# Editing a nanobody against a Fic/DOC family protein

The target, from Corynebacterium cystitidis: MIVGDGWTHYYYPGTRLLKNKLGLRDPDELSRAEVALSAVRAATYRDKYRPTSFTFETMAHMHRWLFQDIYDWAGQVRTGPRTGVVVKEHDGKPQAYLPWSRLYTAVDYQFGMLADEHFLQHLGREELVGRLAFHWAEINLIHPFREGNRRTQLLFFSELLDRAGYELHLERLRFGNPEREEFIAARFEAMRTAESSRLESLLARLISAEDWE

The starting nanobody: QVQLVESGGGSVQAGGSLRLSCAASGTRYRIPAMGWFRQAPGKEREGVAALIHPLGLTYYADSVKGRFTVSLDNAKNTVYLQMNSLKPEDTALYYCAAGQSLLLNGLLEKLYAYWGQGTQVTVSA

Predicted structure:
């Protein structure tokens, strides 16, 4: 049982630095190592795995795969904060994620909905993009992991799209590209307002049919 | 697609009660959010009461807290608004609404993609 707020235990005592398997105590060193190691894991996921279902267990496995070299909590749902909420700021506006107390029920419900929709397989392109934007925005709101939610979402939906016959052009979302910032903004807008049309439009531009017939 | 059919509106004297019903049908998707909105003459539409049933969350406008109760009958796929201690200020066209989002502000109109035609509630002094 985790005592207290379920959140402070993630940090080295007296700091805001995440405990890590590398023993790193400098935030810039941790950030660089995290980016480099998770990128290698993302690039090699398909060498070992070809998922046929896109459940929360699938997403948690992807999180573990991406972050197992870095964090002991890789693949685990966040344990807090047990009071209050995670807040991130975008364009000077704070945005709250789902409180921990609702987390397990929301995960079960949202991934159940995705399963009811057959993991978006065999949809026409227009319907696919709309449902993709909806599910992505809701899963982003849920925010089930302590860190690495965006990179895990990118892998999860890239593999889902691949099975549906589409390529998600992840190279266009690299740091420094304008579409990366647009993607971040569109997800926050959908999360803040339930309006997913901006996210839909961007996703329509980022996916293409795979050339594998 | 999703169809929402309201019933139970009408005229009542101040202090009286009414129960609104909204039956949902025709959905291909799960509908976790159900809400009641109202629009009085000359005013903007406002959220009255809502529930996000998988999360066990209910929401009420301050003006109706303690007087109105939202509830769901899963067996009938029907949401209710029990309105007690009605006041002339409650006179409005009442809409049932349904949405797919689990957002934590259930009275936000933009969460709701599906709307009923509305049922009139008139409370006389």

The site is mostly helical. Target residues A106, Y109, M113 and F134 offer nonpolar surface, interspersed with charged side chains such as R102, D116, R131 and E138. The binder reaches it with CDR1, CDR2 and CDR3. Numbering is sequential along each chain and follows no antibody scheme.

All structures and outcomes here are computed predictions, untested by experiment. Each mutant is built on, and compared with, the best design so far, called the incumbent.

## P54V

Binder P54, in CDR2, rests against target Y109. Can valine, similar in size, take its place?

The mutant underperforms badly in silico and is dropped. V54 still touches Y109, while CDR1 loses hydrogen bonds to target E127 and G112. The local contact does not explain so large a decline.

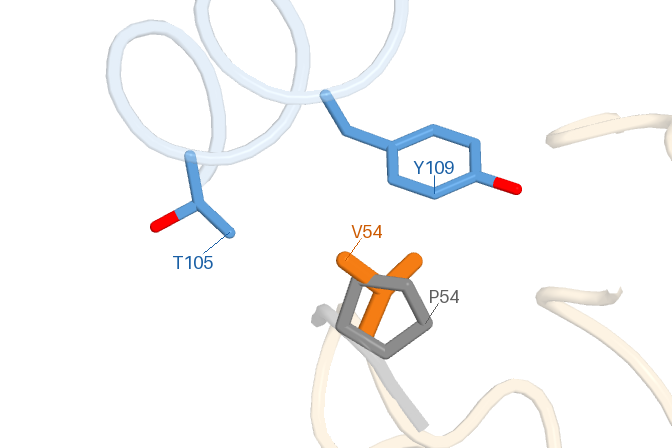
P54V beside target T105 and Y109, with the old side chain gray, the new one orange and target residues blue. Each close-up shows one of several predicted models, with close polar atoms joined by dashes; the text goes by what most predictions agree on, which may be fewer bonds.

## Y29L and R30Q

In CDR1, Y29 touches target E117 and R131 and hydrogen-bonds to E127. Binder R30 lies along target Y109, G112 and M113 and forms a salt bridge with D116. What happens with leucine and glutamine here?

The pair underperforms in silico, so the starting design stays. L29 finds no steady contact, while Q30 touches Y109 and hydrogen-bonds to D116. A looser CDR1 may be responsible, but neither edit can be singled out.

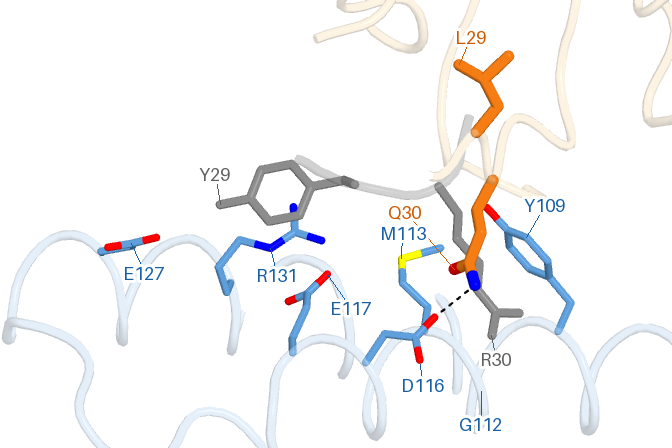
Y29L and R30Q with target Y109, D116, E117, E127 and R131.

## P32G and N105Q

P32 in CDR1 leans on target Y109, and N105 in CDR3 has no steady partner. What comes of trimming one to glycine and lengthening the other to glutamine?

This mutant outperforms the start in silico and becomes the incumbent. The G32 backbone hydrogen-bonds to Y109, as does that of binder Q100, and Q105 bonds to the backbone of target R192. Binder K110 also gains a salt bridge to target E195. Glycine's flexibility, glutamine's reach or both may help.

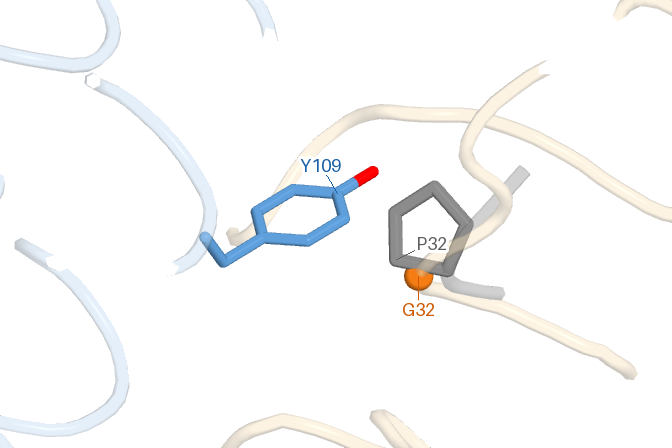
P32G beside target Y109.

## L102F

L102 in CDR3 sits against target A106 and Y109, its backbone hydrogen-bonded to E138. Does phenylalanine suit this spot?

It underperforms by a wide margin in silico, and leucine stays. F102 keeps those contacts and adds target Q110, but its binder neighbors L103 and L104 lose touch with target M191 and L98, respectively. The ring may be displacing the loop.

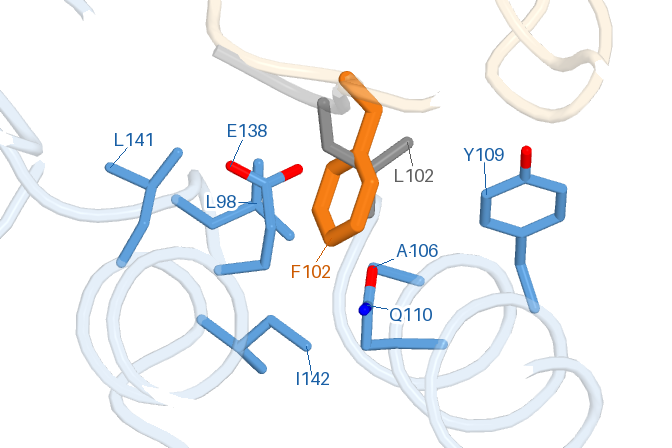
L102F among target A106, Y109, Q110 and E138.

## L103N

L103 in CDR3 makes nonpolar contact with target M191 and A194. How does polar asparagine compare?

Asparagine outperforms leucine in silico and is carried forward. N103 still touches A194 and now hydrogen-bonds to the M191 backbone. With contacts elsewhere unchanged, that bond is the likely gain: even a hydrophobic residue like methionine offers a polar partner through its backbone.

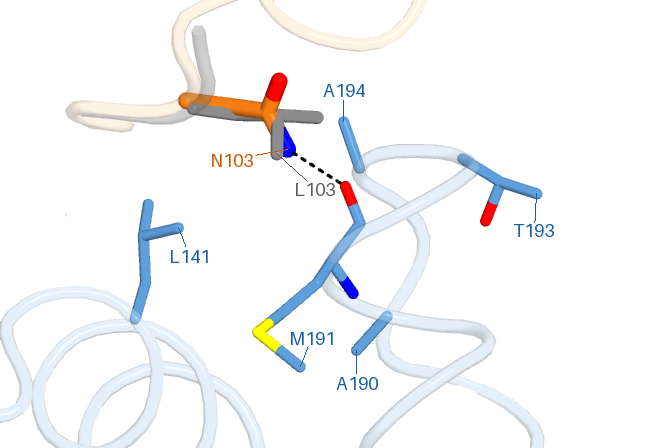
L103N near target A190, M191 and A194.

## L102F and N103H

Binder L102 contacts target A106, Y109 and E138, while binder N103 engages M191 and A194. How does phenylalanine fare with histidine next door?

Together they underperform in silico, and neither is kept. F102 spreads onto target L98, Q110, L141 and I142, and H103 preserves the bond to M191. Since phenylalanine also did poorly alone, its bulk is the likelier cause. A wider footprint need not mean a better fit.

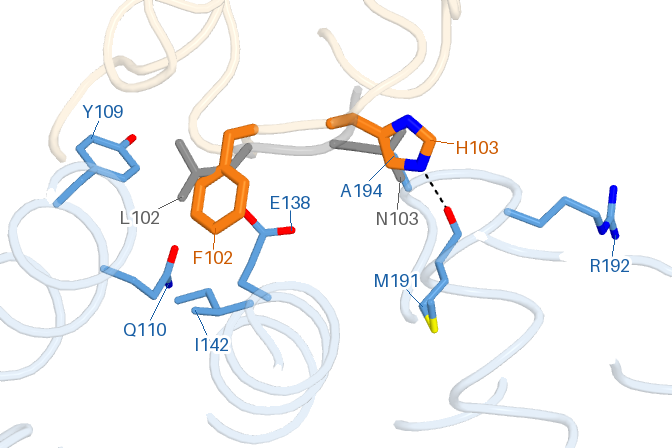
L102F and N103H with target Y109, Q110, E138, I142 and M191.

## P54F

In the incumbent, binder P54 touches target Y109 and hydrogen-bonds through its backbone to T105. What does an aromatic ring do here?

The mutant performs about the same in silico, so proline remains. F54 meets Y109 without the T105 bond, and binder L55 picks up contact with T105. Some CDR1 contacts lapse at no evident net cost.

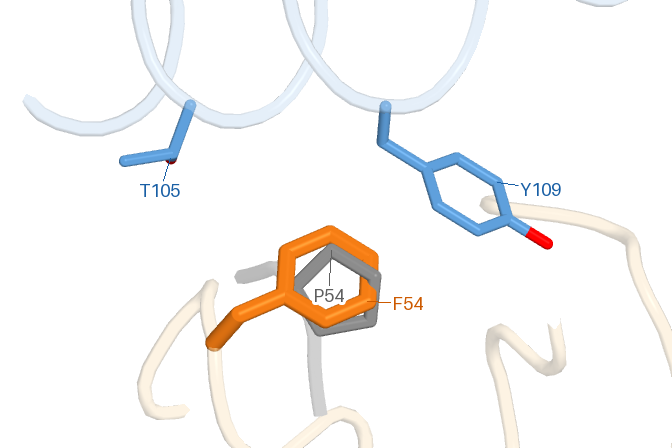
P54F beside target T105 and Y109.

## P54E and Q105T

Binder P54 engages target T105 and Y109, and binder Q105 bonds to the backbone of target R192. What if they become glutamate and threonine?

In silico the mutant underperforms severely and is discarded. E54 retains only Y109, and the shorter threonine merely grazes R192. The lost hydrogen bonds, or a charge beside the tyrosine ring, could be at fault; the edits cannot be separated.

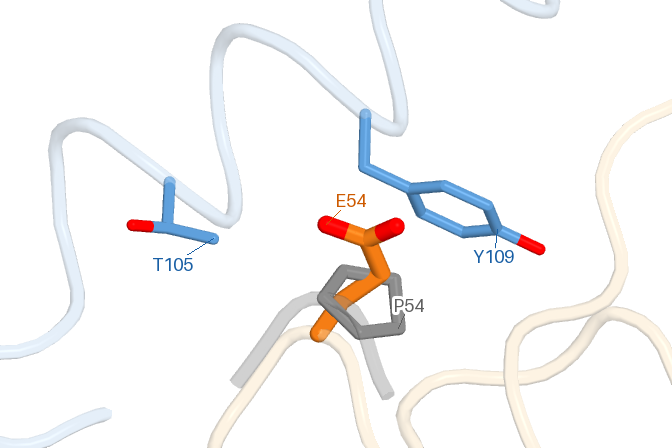
P54E beside target T105 and Y109.

## P54I

Can isoleucine stand in for binder P54 against target T105 and Y109?

It roughly ties the incumbent in silico and is not adopted. I54 touches Y109 but lacks the T105 bond. The contacts leave unclear why it is tolerated when the closely related valine, tried on the starting design, is not.

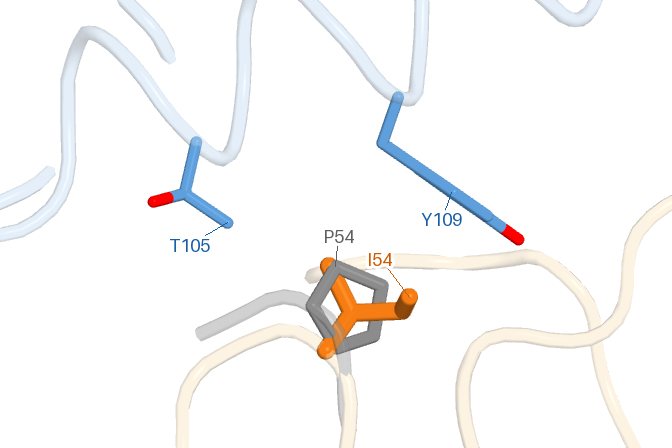
P54I beside target T105 and Y109.

## N103K

Binder N103 bonds to the backbone of target M191 and touches A194. What changes with a long, positively charged lysine?

Performance in silico barely moves, and asparagine stays. K103 forms a salt bridge with target E138, lies along L141, M191 and T193, and bonds to the A190 backbone. One backbone partner seems to substitute for another.

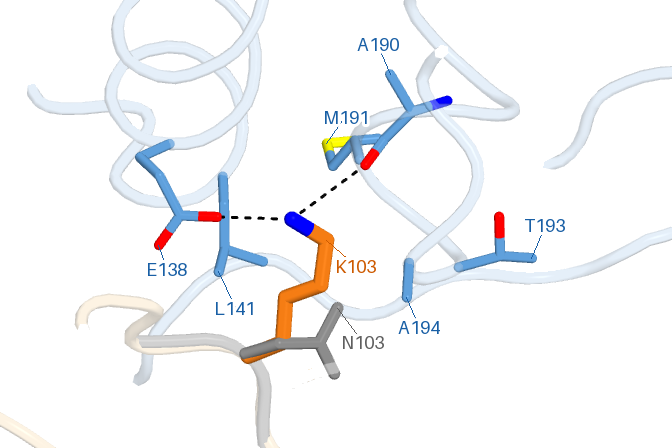
N103K with target E138, L141, A190, M191 and T193.

## K110W

K110 in CDR3 lies against target E195 and pairs with its charge. Will tryptophan serve?

This mutant falls far short, underperforming in silico, so lysine is retained. W110 still touches E195 but cannot form a salt bridge. Other contacts hold, which points to the charge pair as what matters.

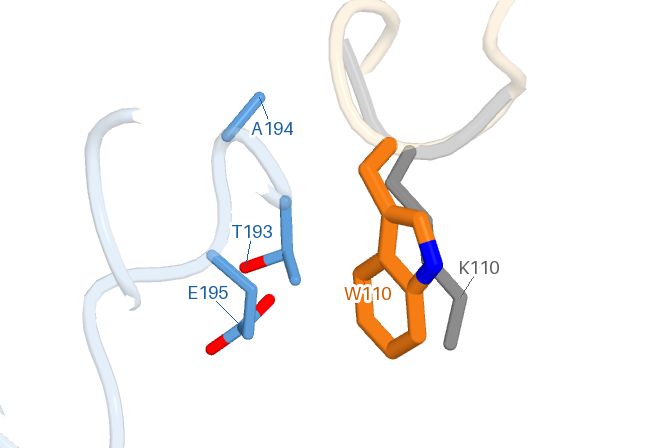
K110W near target T193, A194 and E195.

## N103I

Binder N103 offers its amide to the backbone of target M191, next to A194. How does isoleucine do there?

It underperforms in silico and is set aside. I103 touches target E138, M191 and A194, but its side chain cannot hydrogen-bond. Leucine shares that limitation while asparagine and lysine do not, suggesting that this position favors a donor.

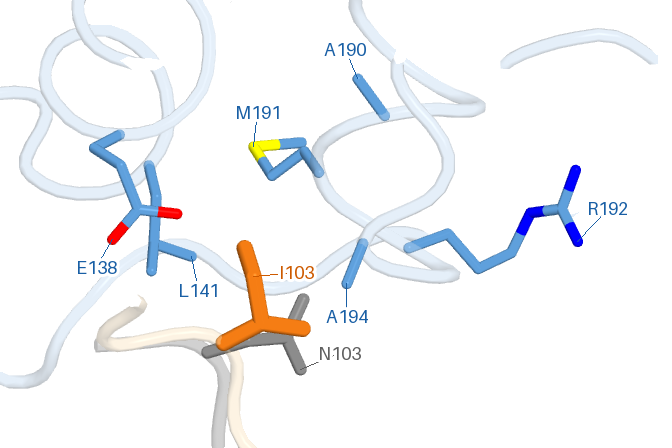
N103I with target E138, M191 and A194.

## P54S and Q100W

Binder P54 meets target T105 and Y109. Q100 in CDR3 touches target M113 and F134 and hydrogen-bonds to Y109 and R131. What follows from serine at 54 and tryptophan at 100?

The combination underperforms heavily in silico, leaving the incumbent in place. S54 loses the T105 bond, W100 loses the R131 bond, and binder Q105 no longer bonds to target R192. These polar losses plausibly contribute, though each edit's share is unknown.

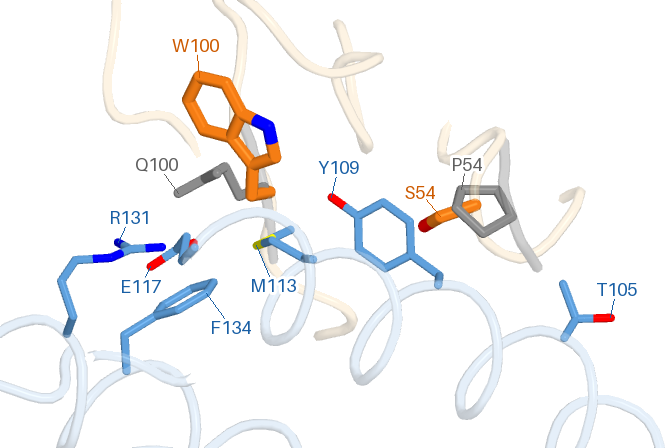
P54S and Q100W with target T105, Y109, M113, R131 and F134.

## L55Y

L55 in CDR2 rests on target R102 and A106, with a backbone hydrogen bond to R102. Does tyrosine make a difference?

The two designs are about level in silico, and leucine remains. Y55 keeps these contacts and adds target T105, while binder L102 slips off A106. The gains and losses may cancel.

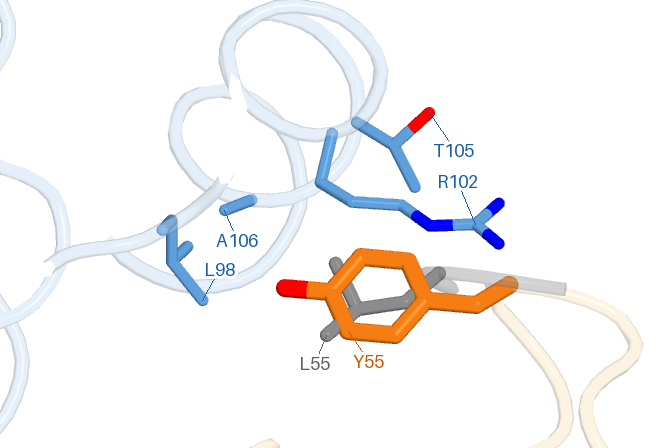
L55Y beside target R102, T105 and A106.

## S101R

S101 in CDR3 hydrogen-bonds to target E138. What happens when arginine faces that acid?

The mutant only matches the incumbent in silico and is not kept. R101 forms a salt bridge with E138, touches target F134 and bonds to A194 and S196. Meanwhile CDR1 lets go of target E117 and E127, which may offset the additions.

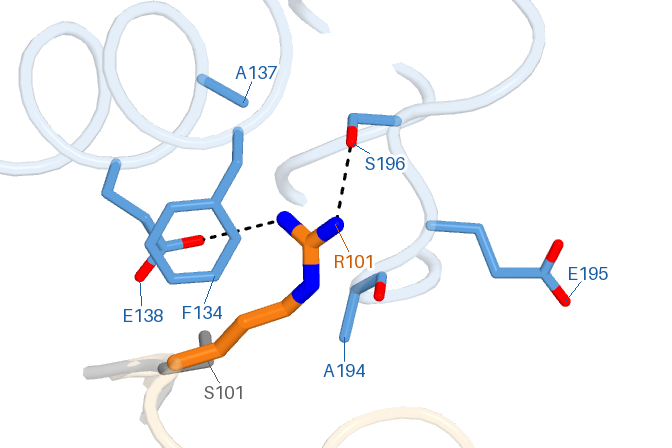
S101R with target F134, E138, A194 and S196.

## L55W

Binder L55 covers target R102 and A106. Is there room for tryptophan?

Apparently so: the result in silico is essentially unchanged, and the incumbent stands. W55 adds target T105 but gives up the backbone bond to R102. Binder K110 also loses its salt bridge, a caution against blaming that loss alone for the K110W result.

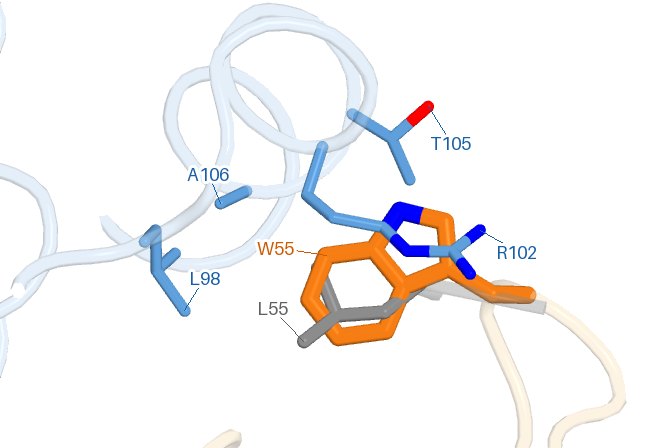
L55W beside target R102, T105 and A106.

## P54W

What about tryptophan one position earlier, where binder P54 engages target T105 and Y109?

Here it underperforms sharply in silico and is rejected. W54 touches T105, A106 and Y109 on the target, but binder L55 loses its bond to target R102 and its contact with A106, and binder L57 leaves R102. The large ring probably pushes CDR2 out of position.

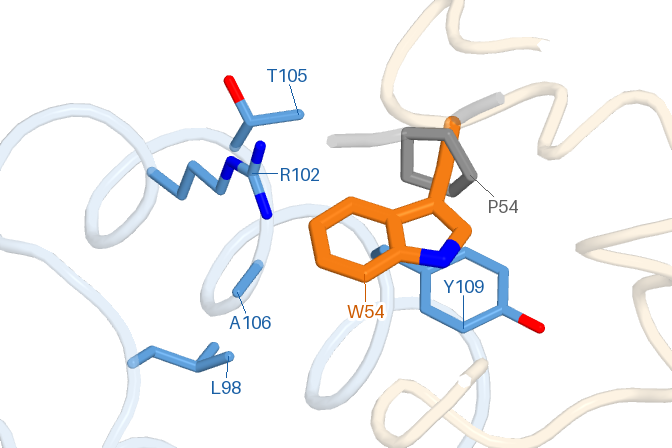
P54W among target R102, T105, A106 and Y109.

## R30S

R30 in CDR1 stretches across target Y109, G112 and M113 and pairs with D116. What does shortening it to serine do?

The mutant outperforms the incumbent in silico and replaces it. S30 has no lasting contact of its own. However, binder Y29 settles against Y109 and bonds to it through the backbone, and binder R28 switches its salt bridge from target E127 to D108. Removing arginine seems to free the surface for a better arrangement of the loop.

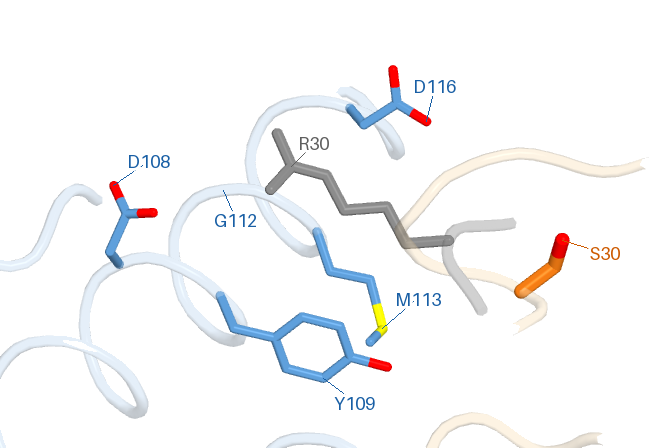
R30S with target D108, Y109, G112, M113 and D116.

## R30S, P32G, L103N and N105Q together

The best design carries these four edits. It far outperforms the start in silico, and its interface is predicted with confidence.

Its sequence: QVQLVESGGGSVQAGGSLRLSCAASGTRYSIGAMGWFRQAPGKEREGVAALIHPLGLTYYADSVKGRFTVSLDNAKNTVYLQMNSLKPEDTALYYCAAGQSLNLQGLLEKLYAYWGQGTQVTVSA

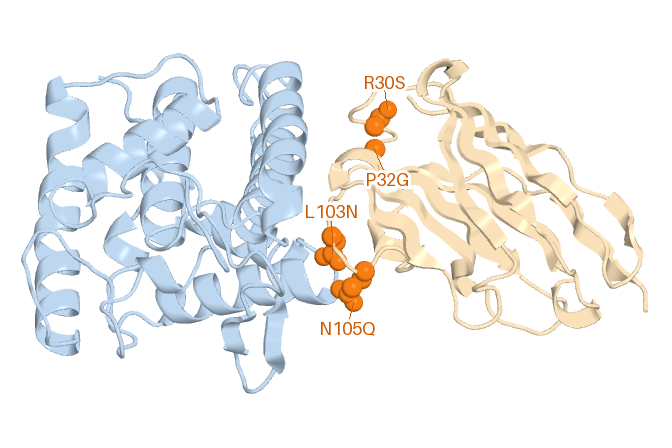
The final complex, with the target pale blue, the binder pale orange and side chains that differ from the start as orange spheres.

## What this target wants from a binder

The predictions favor surrounding target Y109 with binder Y29, P54, Q100 and L102. Small residues at binder positions 30 and 32 appear to allow this, although glycine at 32 is only tested alongside N105Q.

In CDR3, they favor polar side chains that reach the target's backbone: asparagine or lysine at 103, and probably glutamine at 105. Binder Q100, S101 and K110 complement target R131, E138 and E195, respectively, while leucines at binder positions 55, 57, 102, 104 and 111 supply nonpolar contact.

Binder position 55 accepts large aromatics without benefit. Position 54 is less forgiving, tolerating isoleucine and phenylalanine but not valine or tryptophan, so proline is the safe choice. The predictions also argue against phenylalanine at 102, aliphatic side chains at 103 and tryptophan at 110. Added bulk brings no predicted gain in any of these mutants, even when it touches more of the target.